Fitting a helical minibinder to an ester cyclase

A protein surface that mixes greasy and polar side chains asks two things of a binder: cover the hydrocarbon, and offer a partner to the polar groups that lose their water along the way. This site on an ester cyclase domain from Nannocystis sp. posed that problem, with tyrosine, valine and methionine lying among glutamines and charged residues.

The target sequence was: MTQWNPSQQHLLDMWQKHMYSEFVLKDVDMALSTMTDDPYVLCVPVGNGGYGQAGVRRFYGEQFFTGMPADIQSTQVALTIAENTLIEESVISFTHDIPMAWMLPGVGPTGRRVELAFIGVISFHDGKICSERLYWDQASVLVQLGVIDRGTPAVCGVEPARLLQDPSKLAGRTLA

The 65-residue starting binder was: MTRVEKYALQVAELGVRGAKKSSERAAEIVAYAANAVDNEGELGPEEAAFKLFQAIRDLERLIHQ

A model of the two together, with the target as the first chain:
């Protein structure tokens, strides 16, 4: 039984082809073939990305594809598909063993393990991707990397990403 | 191992975990993956691998419902 109607399934297929091109094939041309003529990609927490076909191509080739640790994994937690928008909620994990300019500009490899909640908001025009907006909690990542102090007020390390995967652990959580 | 073979093993592992959430939905996704493997000759290895990638993503979503 299909969960999605045909229009929603098309958006999902296009997004999955885009992800496959990025993470499995590392094929910039294939990734751009899923996008409109004037797309953009934005990593919101750091203000990094690319605009237009040429800008997105440069961003993918120079920062994004080269900034993926070999052990990076993504586990989908939730997926929402509206008329022209797809929202993917996931937990991403990796060992920070390479420069990652797209997510961590100015931070050299720390060798530390990171797990983070990650949201992609994907907008479509005529069935192709016109924008990709990426959100995560940068304070959480920086705490996990040891870049900012664990005692910094109003921040958490890995805990929210793990709670997202098992919310029942909220029952044992002590709030300050 | 080929990408198809690697992904098929992942589907099998995730299918067992997904069945704990819904045996019916897990079986549907695994059947989709099995069909892609059976039709690799017609589809070609890259298209078959992509369909298996889709199944993996669907099983991960099922596991985390």
């Amino acid at each position: 039984m299909t969960q999605w109607n045909p229009s929603q399934q098309h958006l999902l297929d296009m997004w999955q082809k885009h992800m496959y091109s990025e993470f499995v094939l590392k094929d910039v041309d294939m990734a751009l073939s899923t996008m409109t003529d004037d797309p953009y990609v934005l990593c919101v927490p750091v203000g990094n990305g690319g605009y237009g076909q040429a800008g997105v191509r440069r961003f993918y080739g120079e920062q994004f594809f080269t900034g993926m640790p070999a052990d990076i994994q993504s586990t989908q937690v939730a997926l929402t598909i509206a008329e022209n928008t797809l929202i993917e909620e996931s937990v991403i994990s990796f060992t920070h063993d390479i420069p990652m300019a797209w997510m961590l500009p100015g931070v050299g490899p720390t060798g530390r393990r990171v797990e983070l909640a990650f949201i992609g908001v994907i907008s479509f025009h005529d069935g192709k991707i016109c924008s990709e907006r990426l959100y995560w909690d940068q304070a959480s990542v920086l705490v996990q990397l040891g870049v900012i102090d664990r005692g910094t007020p109003a921040v958490c390390g890995v805990e929210p990403a793990r709670l997202l995967q098992d919310p029942s652990k909220l029952a044992g959580r002590t709030l300050a | 191992m080929t990408r198809v073979e690697k992904y098929a093993l992942q589907v099998a592992e995730l299918g067992v975990r997904g069945a704990k959430k819904s045996s019916e939905r897990a079986a549907e996704i695994v059947a989709y993956a099995a069909n892609a493997v059976d039709n690799e000759g017609e589809l070609g290895p890259e298209e078959a691998a992509f369909k298996l990638f889709q199944a993996i993503r669907d099983l991960e979503r099922l596991i985390h419902q």

In the starting model, the binder's third helix made most of the contacts. Its Glu46, Phe50 and Phe53 gathered around the target's helical Tyr20, while its Arg61 and His64 reached the target's Gln76 and Thr75 on a strand. A script chose the mutations, and each mutant was compared with the parent, the best design up to that point. The structures and outcomes here are all computed, with no binding measurements behind them.

The first mutant combined E46L, F53S and R61F, and the modelled interface deteriorated sharply. In the parent, Glu46 had hydrogen bonded to the target's Tyr20, Phe53 had rested against its Tyr20 and Val24, and Arg61 had hydrogen bonded to its Gln76. The new side chains could offer neither those bonds nor a ring at position 53. The mutant could not be placed reliably, and no single mutation could be blamed.

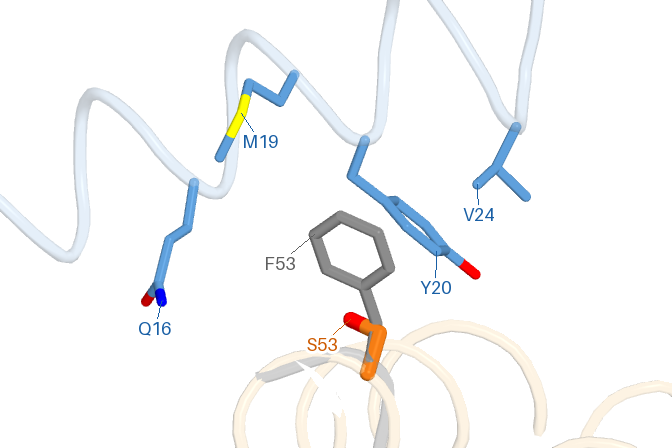
F53S overlaid on the parent's pose near target Gln16, Met19, Tyr20 and Val24, with the old side chain gray, the new one orange and the target's residues blue. Dashes in these pictures mark polar contacts in a single prediction; the discussion ignores those that don't recur across predictions.

With Y7W, F50H and H64T, the modelled interface deteriorated. Phe50 had lain across the target's Gln16, Lys17 and Tyr20, His64 had met its Thr75 and Gln165, and Tyr7, on the first helix, had grazed its Tyr20 and Val24. A more polar ring at position 50 may have cost packing, but the binding position was too uncertain to tell.

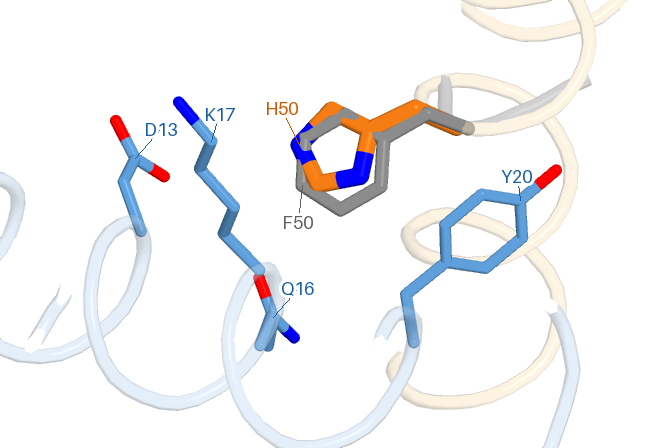
F50H overlaid on the parent's pose, beside target Asp13, Gln16, Lys17 and Tyr20.

F50L, F53N and R61L together brought a large deterioration, and no dependable model of the complex. Both phenylalanines beside the target's Tyr20 were gone, as was the side chain that had hydrogen bonded to its Gln76. The binder had probably given up too much at once.

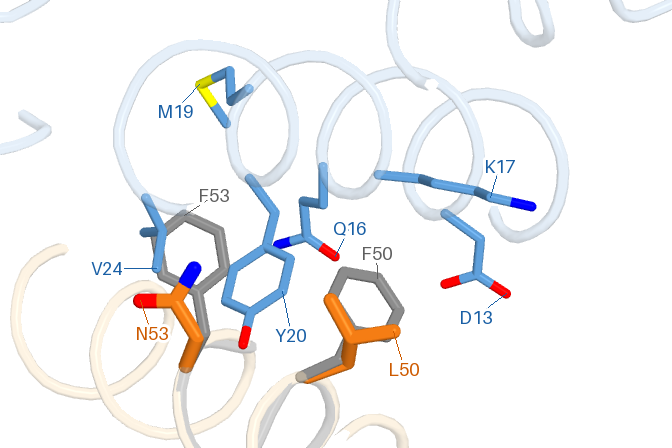
F50L and F53N superimposed on the parent's pose, with target Asp13, Gln16, Lys17, Met19, Tyr20 and Val24.

E28P left the modelled interface essentially unchanged, and the parent stayed. Glu28, on the second helix, had only brushed the target's Met1, and proline made no lasting contact. Proline often disrupts helices, but here it carried no clear cost.

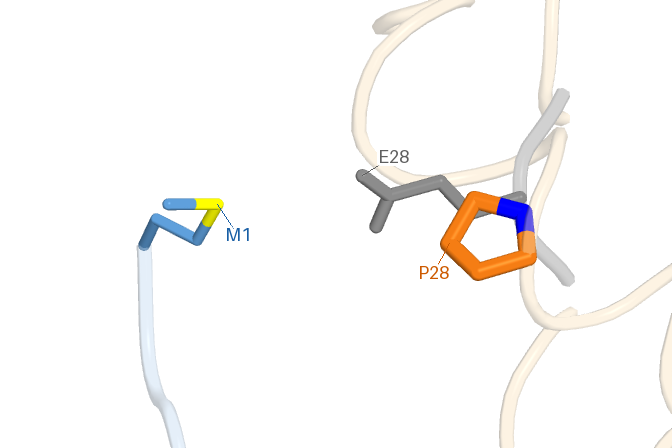
E28P near the target's Met1.

The modelled interface improved with S22N, D58E and R61N, and this mutant became the parent. Asp58 had scarcely reached the target's Gln16, whereas glutamate, one carbon longer, hydrogen bonded to it. Asn61 kept the bond and packing with the target's Gln76 but let go of its Leu79. Loop position 22 stayed clear of the target, and binder Arg57 lost a hydrogen bond to the backbone of target Ser74. Glutamate's reach was a plausible source of the gain, though it was never tested alone.

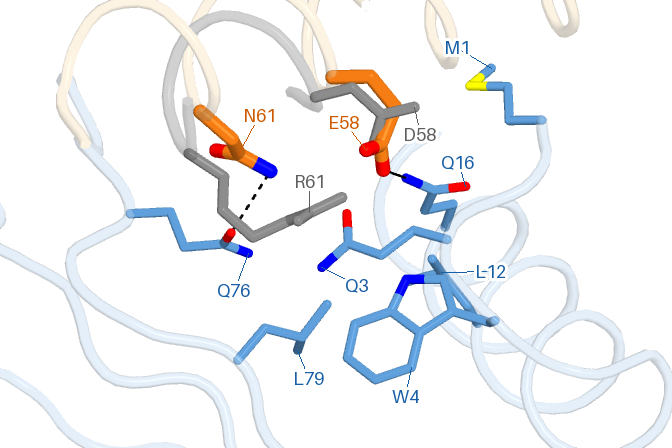
R61N and D58E with target Met1, Gln3, Trp4, Leu12, Gln16, Gln76 and Leu79.

Q54K made the modelled interface deteriorate. Gln54 had hydrogen bonded to the target's Asp13 and Gln16. Lysine formed a salt bridge with Asp13 but merely leaned on Gln16, and gains elsewhere, including the return of the Ser74 bond, did not compensate. An amide can both donate and accept hydrogen bonds, which may have suited this pair of neighbours better than a positive charge.

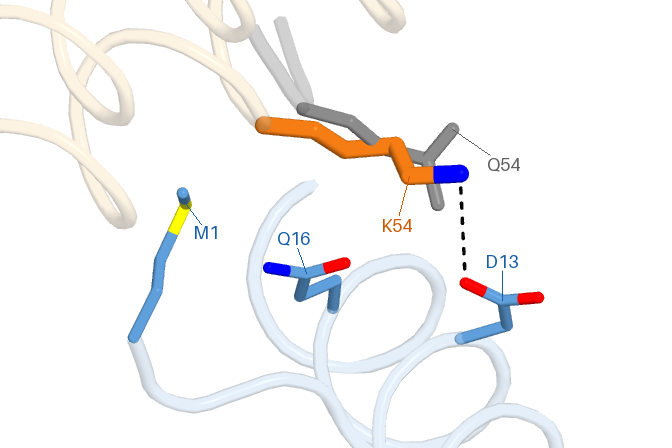
Q54K beside target Met1, Asp13 and Gln16.

When Y7F, A49S and Q54R were combined, the modelled interface deteriorated. The contacts did not explain why. Phe7 settled against the target's Val24, Ser49 hydrogen bonded to its Tyr20, and Arg54 formed a salt bridge with its Asp13 while keeping a bond to Gln16. As with lysine, the expected reward for pairing charges did not appear.

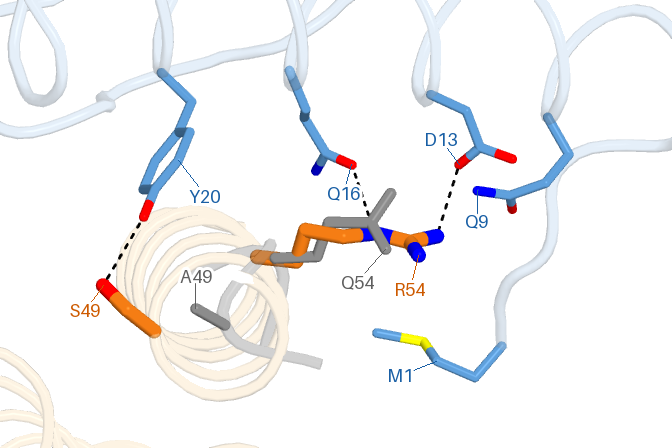
Q54R and A49S with target Met1, Gln9, Asp13, Gln16 and Tyr20.

R25K, E46K and F53P produced a steep deterioration, leaving the binder without a credible placement. In this parent, Arg25 and Glu46 had touched the target only lightly, while Phe53 had covered its Gln16, Tyr20 and Val24. Proline removed that ring and put a helix breaker in the middle of the main binding helix, making it the likeliest suspect.

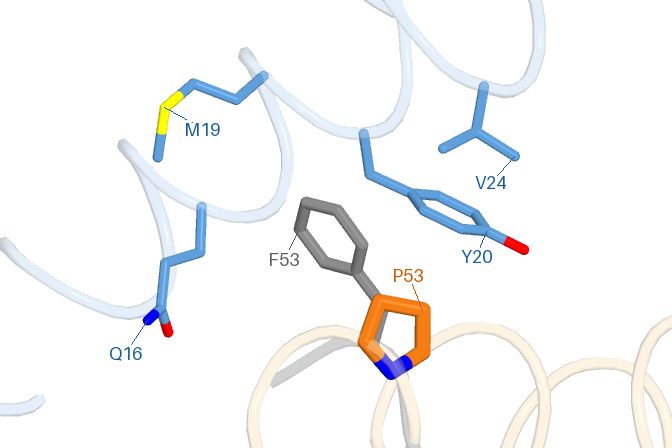
F53P overlaid on the parent's pose, facing target Gln16, Met19, Tyr20 and Val24.

Y7F, A8T and A49S improved the modelled interface, and all were carried forward. Tyr7 and Ala49 had been marginal contacts. Now Phe7 packed against the target's Val24, a natural fit for a nonpolar ring, and the hydroxyl of Ser49 bonded to its Tyr20. Binder Phe53 also reached target Met19, while position 8 made no persistent contact. The earlier mutant with Y7F and A49S had carried Q54R instead of A8T, which pointed to Arg54 as its liability, although Thr8 might have helped indirectly.

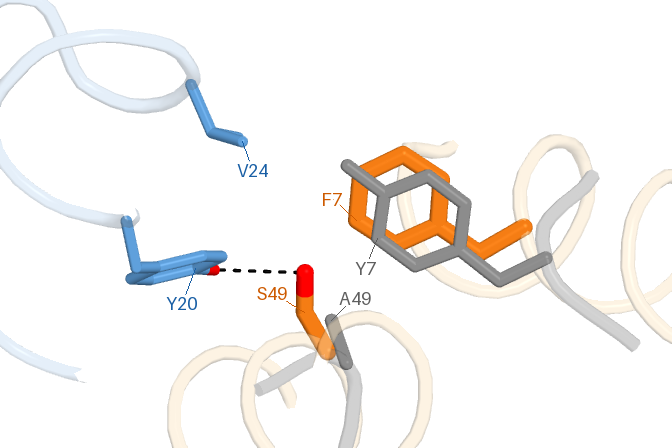
Y7F and A49S beside target Tyr20 and Val24.

On its own, R57T improved the modelled interface and gave a new parent. Arg57 had lain against the target's Met19 and formed a salt bridge with its Glu88, whereas threonine hardly touched even Gln16. However, binder Gln54 now packed against that Gln16, and Glu58 regained a hydrogen bond to it that had lapsed in the parent. Removing the long arginine may have let its neighbours settle in, and exposed salt bridges often repay little of the cost of shedding water.

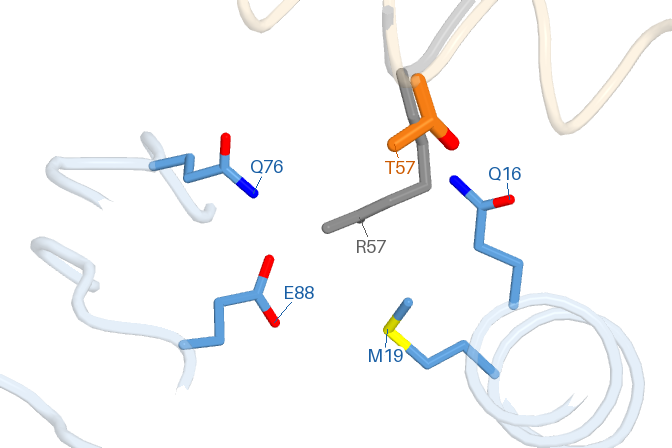
R57T with target Gln16, Met19, Gln76 and Glu88.

The modelled interface deteriorated badly with R3M, F50M and A55R, and the binder's position became uncertain. Arg3 had rested on the target's Val24 and Phe50 on its Gln16, Lys17 and Tyr20, while Ala55 had made no regular contact. Flexible methionine may have been a poor substitute for the flat ring, though the other mutations could have contributed.

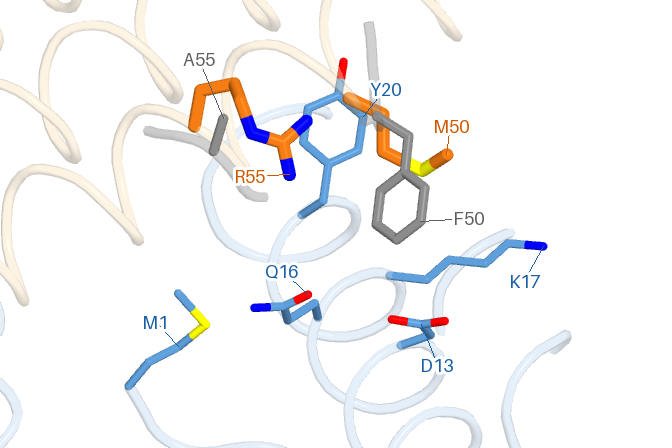
F50M and A55R near target Met1, Asp13, Gln16, Lys17 and Tyr20.

F50L alone caused the modelled interface to deteriorate. Leucine still met the target's Lys17 and Tyr20 but lost phenylalanine's contact with Gln16. Being hydrophobic was apparently not enough, and the breadth of the ring seemed to matter.

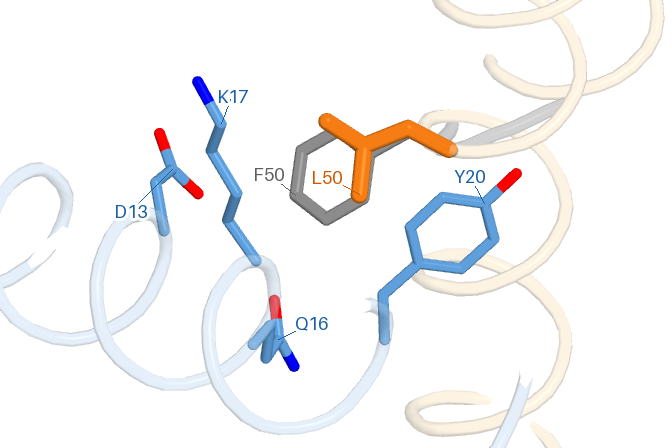
F50L beside target Asp13, Gln16, Lys17 and Tyr20.

After S23A, the modelled interface was much as before, and the parent was retained. Neither serine nor alanine at this second-helix position engaged the target, so there was little to gain or lose.

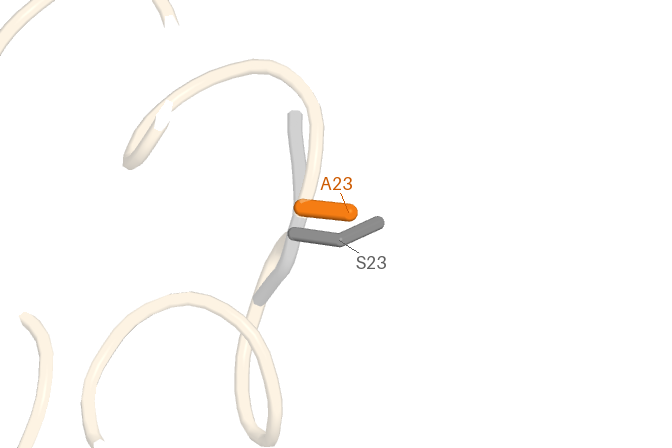
S23A, with no target residue close enough to be drawn.

Combining E46V, S49Y and A55N led to a severe deterioration, with no trustworthy arrangement of the complex. Glu46 and Ser49 had both hydrogen bonded to the target's Tyr20, while Ala55 had been uninvolved. Valine's side chain cannot make such a bond, and tyrosine may have been too bulky for serine's place.

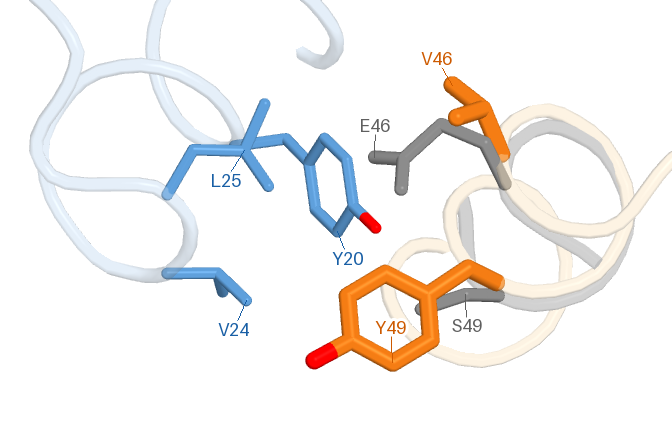
E46V and S49Y laid over the parent's pose, with target Tyr20, Val24 and Leu25.

F7V was a single mutation, and the modelled interface deteriorated greatly. Phe7 had reached from the first helix to the target's Val24, but valine made no sustained contact. Binder Phe53 picked up target Gln16 without making good the loss. The smaller side chain was probably too short, and may also have supported the binder's own helices less well.

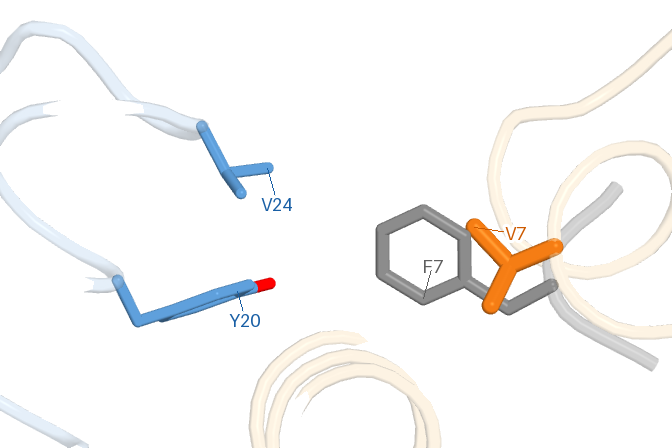
F7V near target Tyr20 and Val24.

With A48V, F53W and N61R came a large deterioration of the modelled interface. Trp53 kept phenylalanine's contacts with the target's Met19, Tyr20 and Val24 and added Gln16. Arg61 engaged target Gln76 as asparagine had, and position 48 remained out of contact. Binder Gln54 lost its packing against Gln16, perhaps crowded by the larger ring, but the contacts hardly accounted for so large a drop.

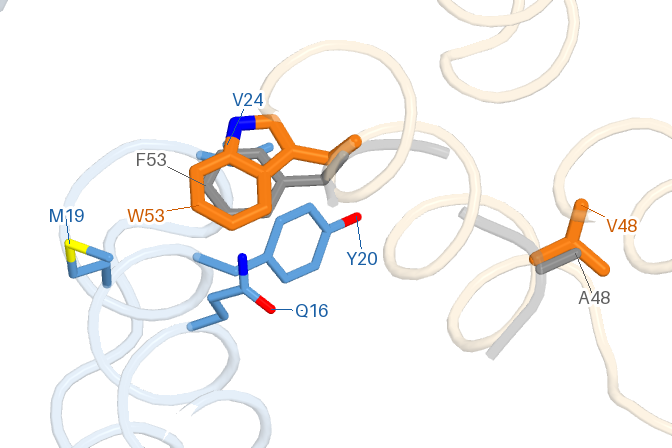
F53W and A48V with target Gln16, Met19, Tyr20 and Val24.

F50I made the modelled interface deteriorate drastically. Where phenylalanine had spanned the target's Gln16, Lys17 and Tyr20, isoleucine yielded no convincing placement at all. Like leucine it lacks a ring, and its branch next to the backbone may have fitted the helix and the target less well still.

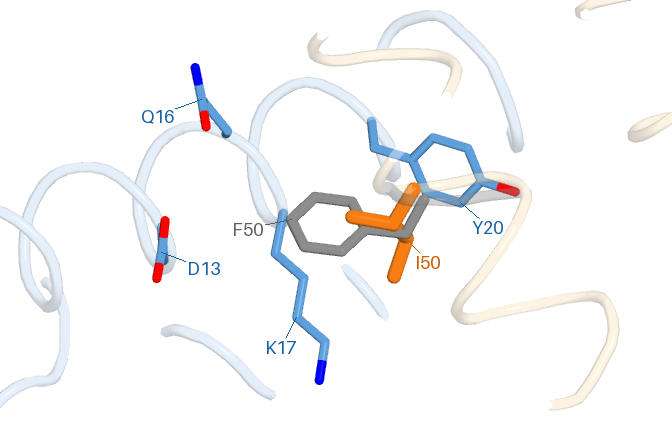
F50I superimposed on the parent's pose, beside target Asp13, Gln16, Lys17 and Tyr20.

The best design overall was the R57T mutant, which also carried Y7F, A8T, S22N, A49S, D58E and R61N. Its modelled interface was greatly improved over the start and was predicted with confidence.

Its sequence was: MTRVEKFTLQVAELGVRGAKKNSERAAEIVAYAANAVDNEGELGPEEASFKLFQAITELENLIHQ

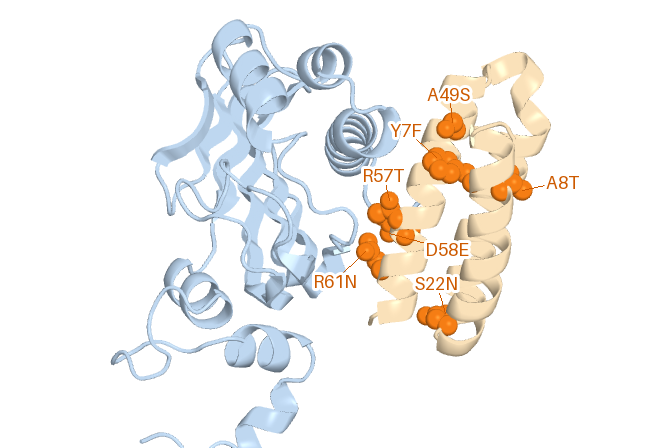
The final complex, with the target pale blue, the binder pale orange and side chains that differ from the start as orange spheres.

For this target, the predictions favored a nonpolar centre with well-matched polar edges. Binder Phe50 covered the target's Gln16, Lys17 and Tyr20, Phe53 covered its Met19, Tyr20 and Val24, and Phe7 joined Arg3 against its Val24. Single mutations supported the rings at positions 7 and 50, while the case for Phe53 rested on combined changes. Around them, binder Glu46 and Ser49 hydrogen bonded to the target's Tyr20, neutral Gln54 to its Asp13 and Gln16, Glu58 to its Gln16, and Asn61 to its Gln76. At binder position 57, a small threonine was preferred to arginine.

The predictions argued against aliphatic replacements for Phe7 or Phe50, a positive charge at position 54 and, less directly, disturbing Phe53 or the partners of the target's Tyr20. They also cautioned against chasing salt bridges, since the modelled interface deteriorated when one was added at position 54 and improved when one was removed at position 57.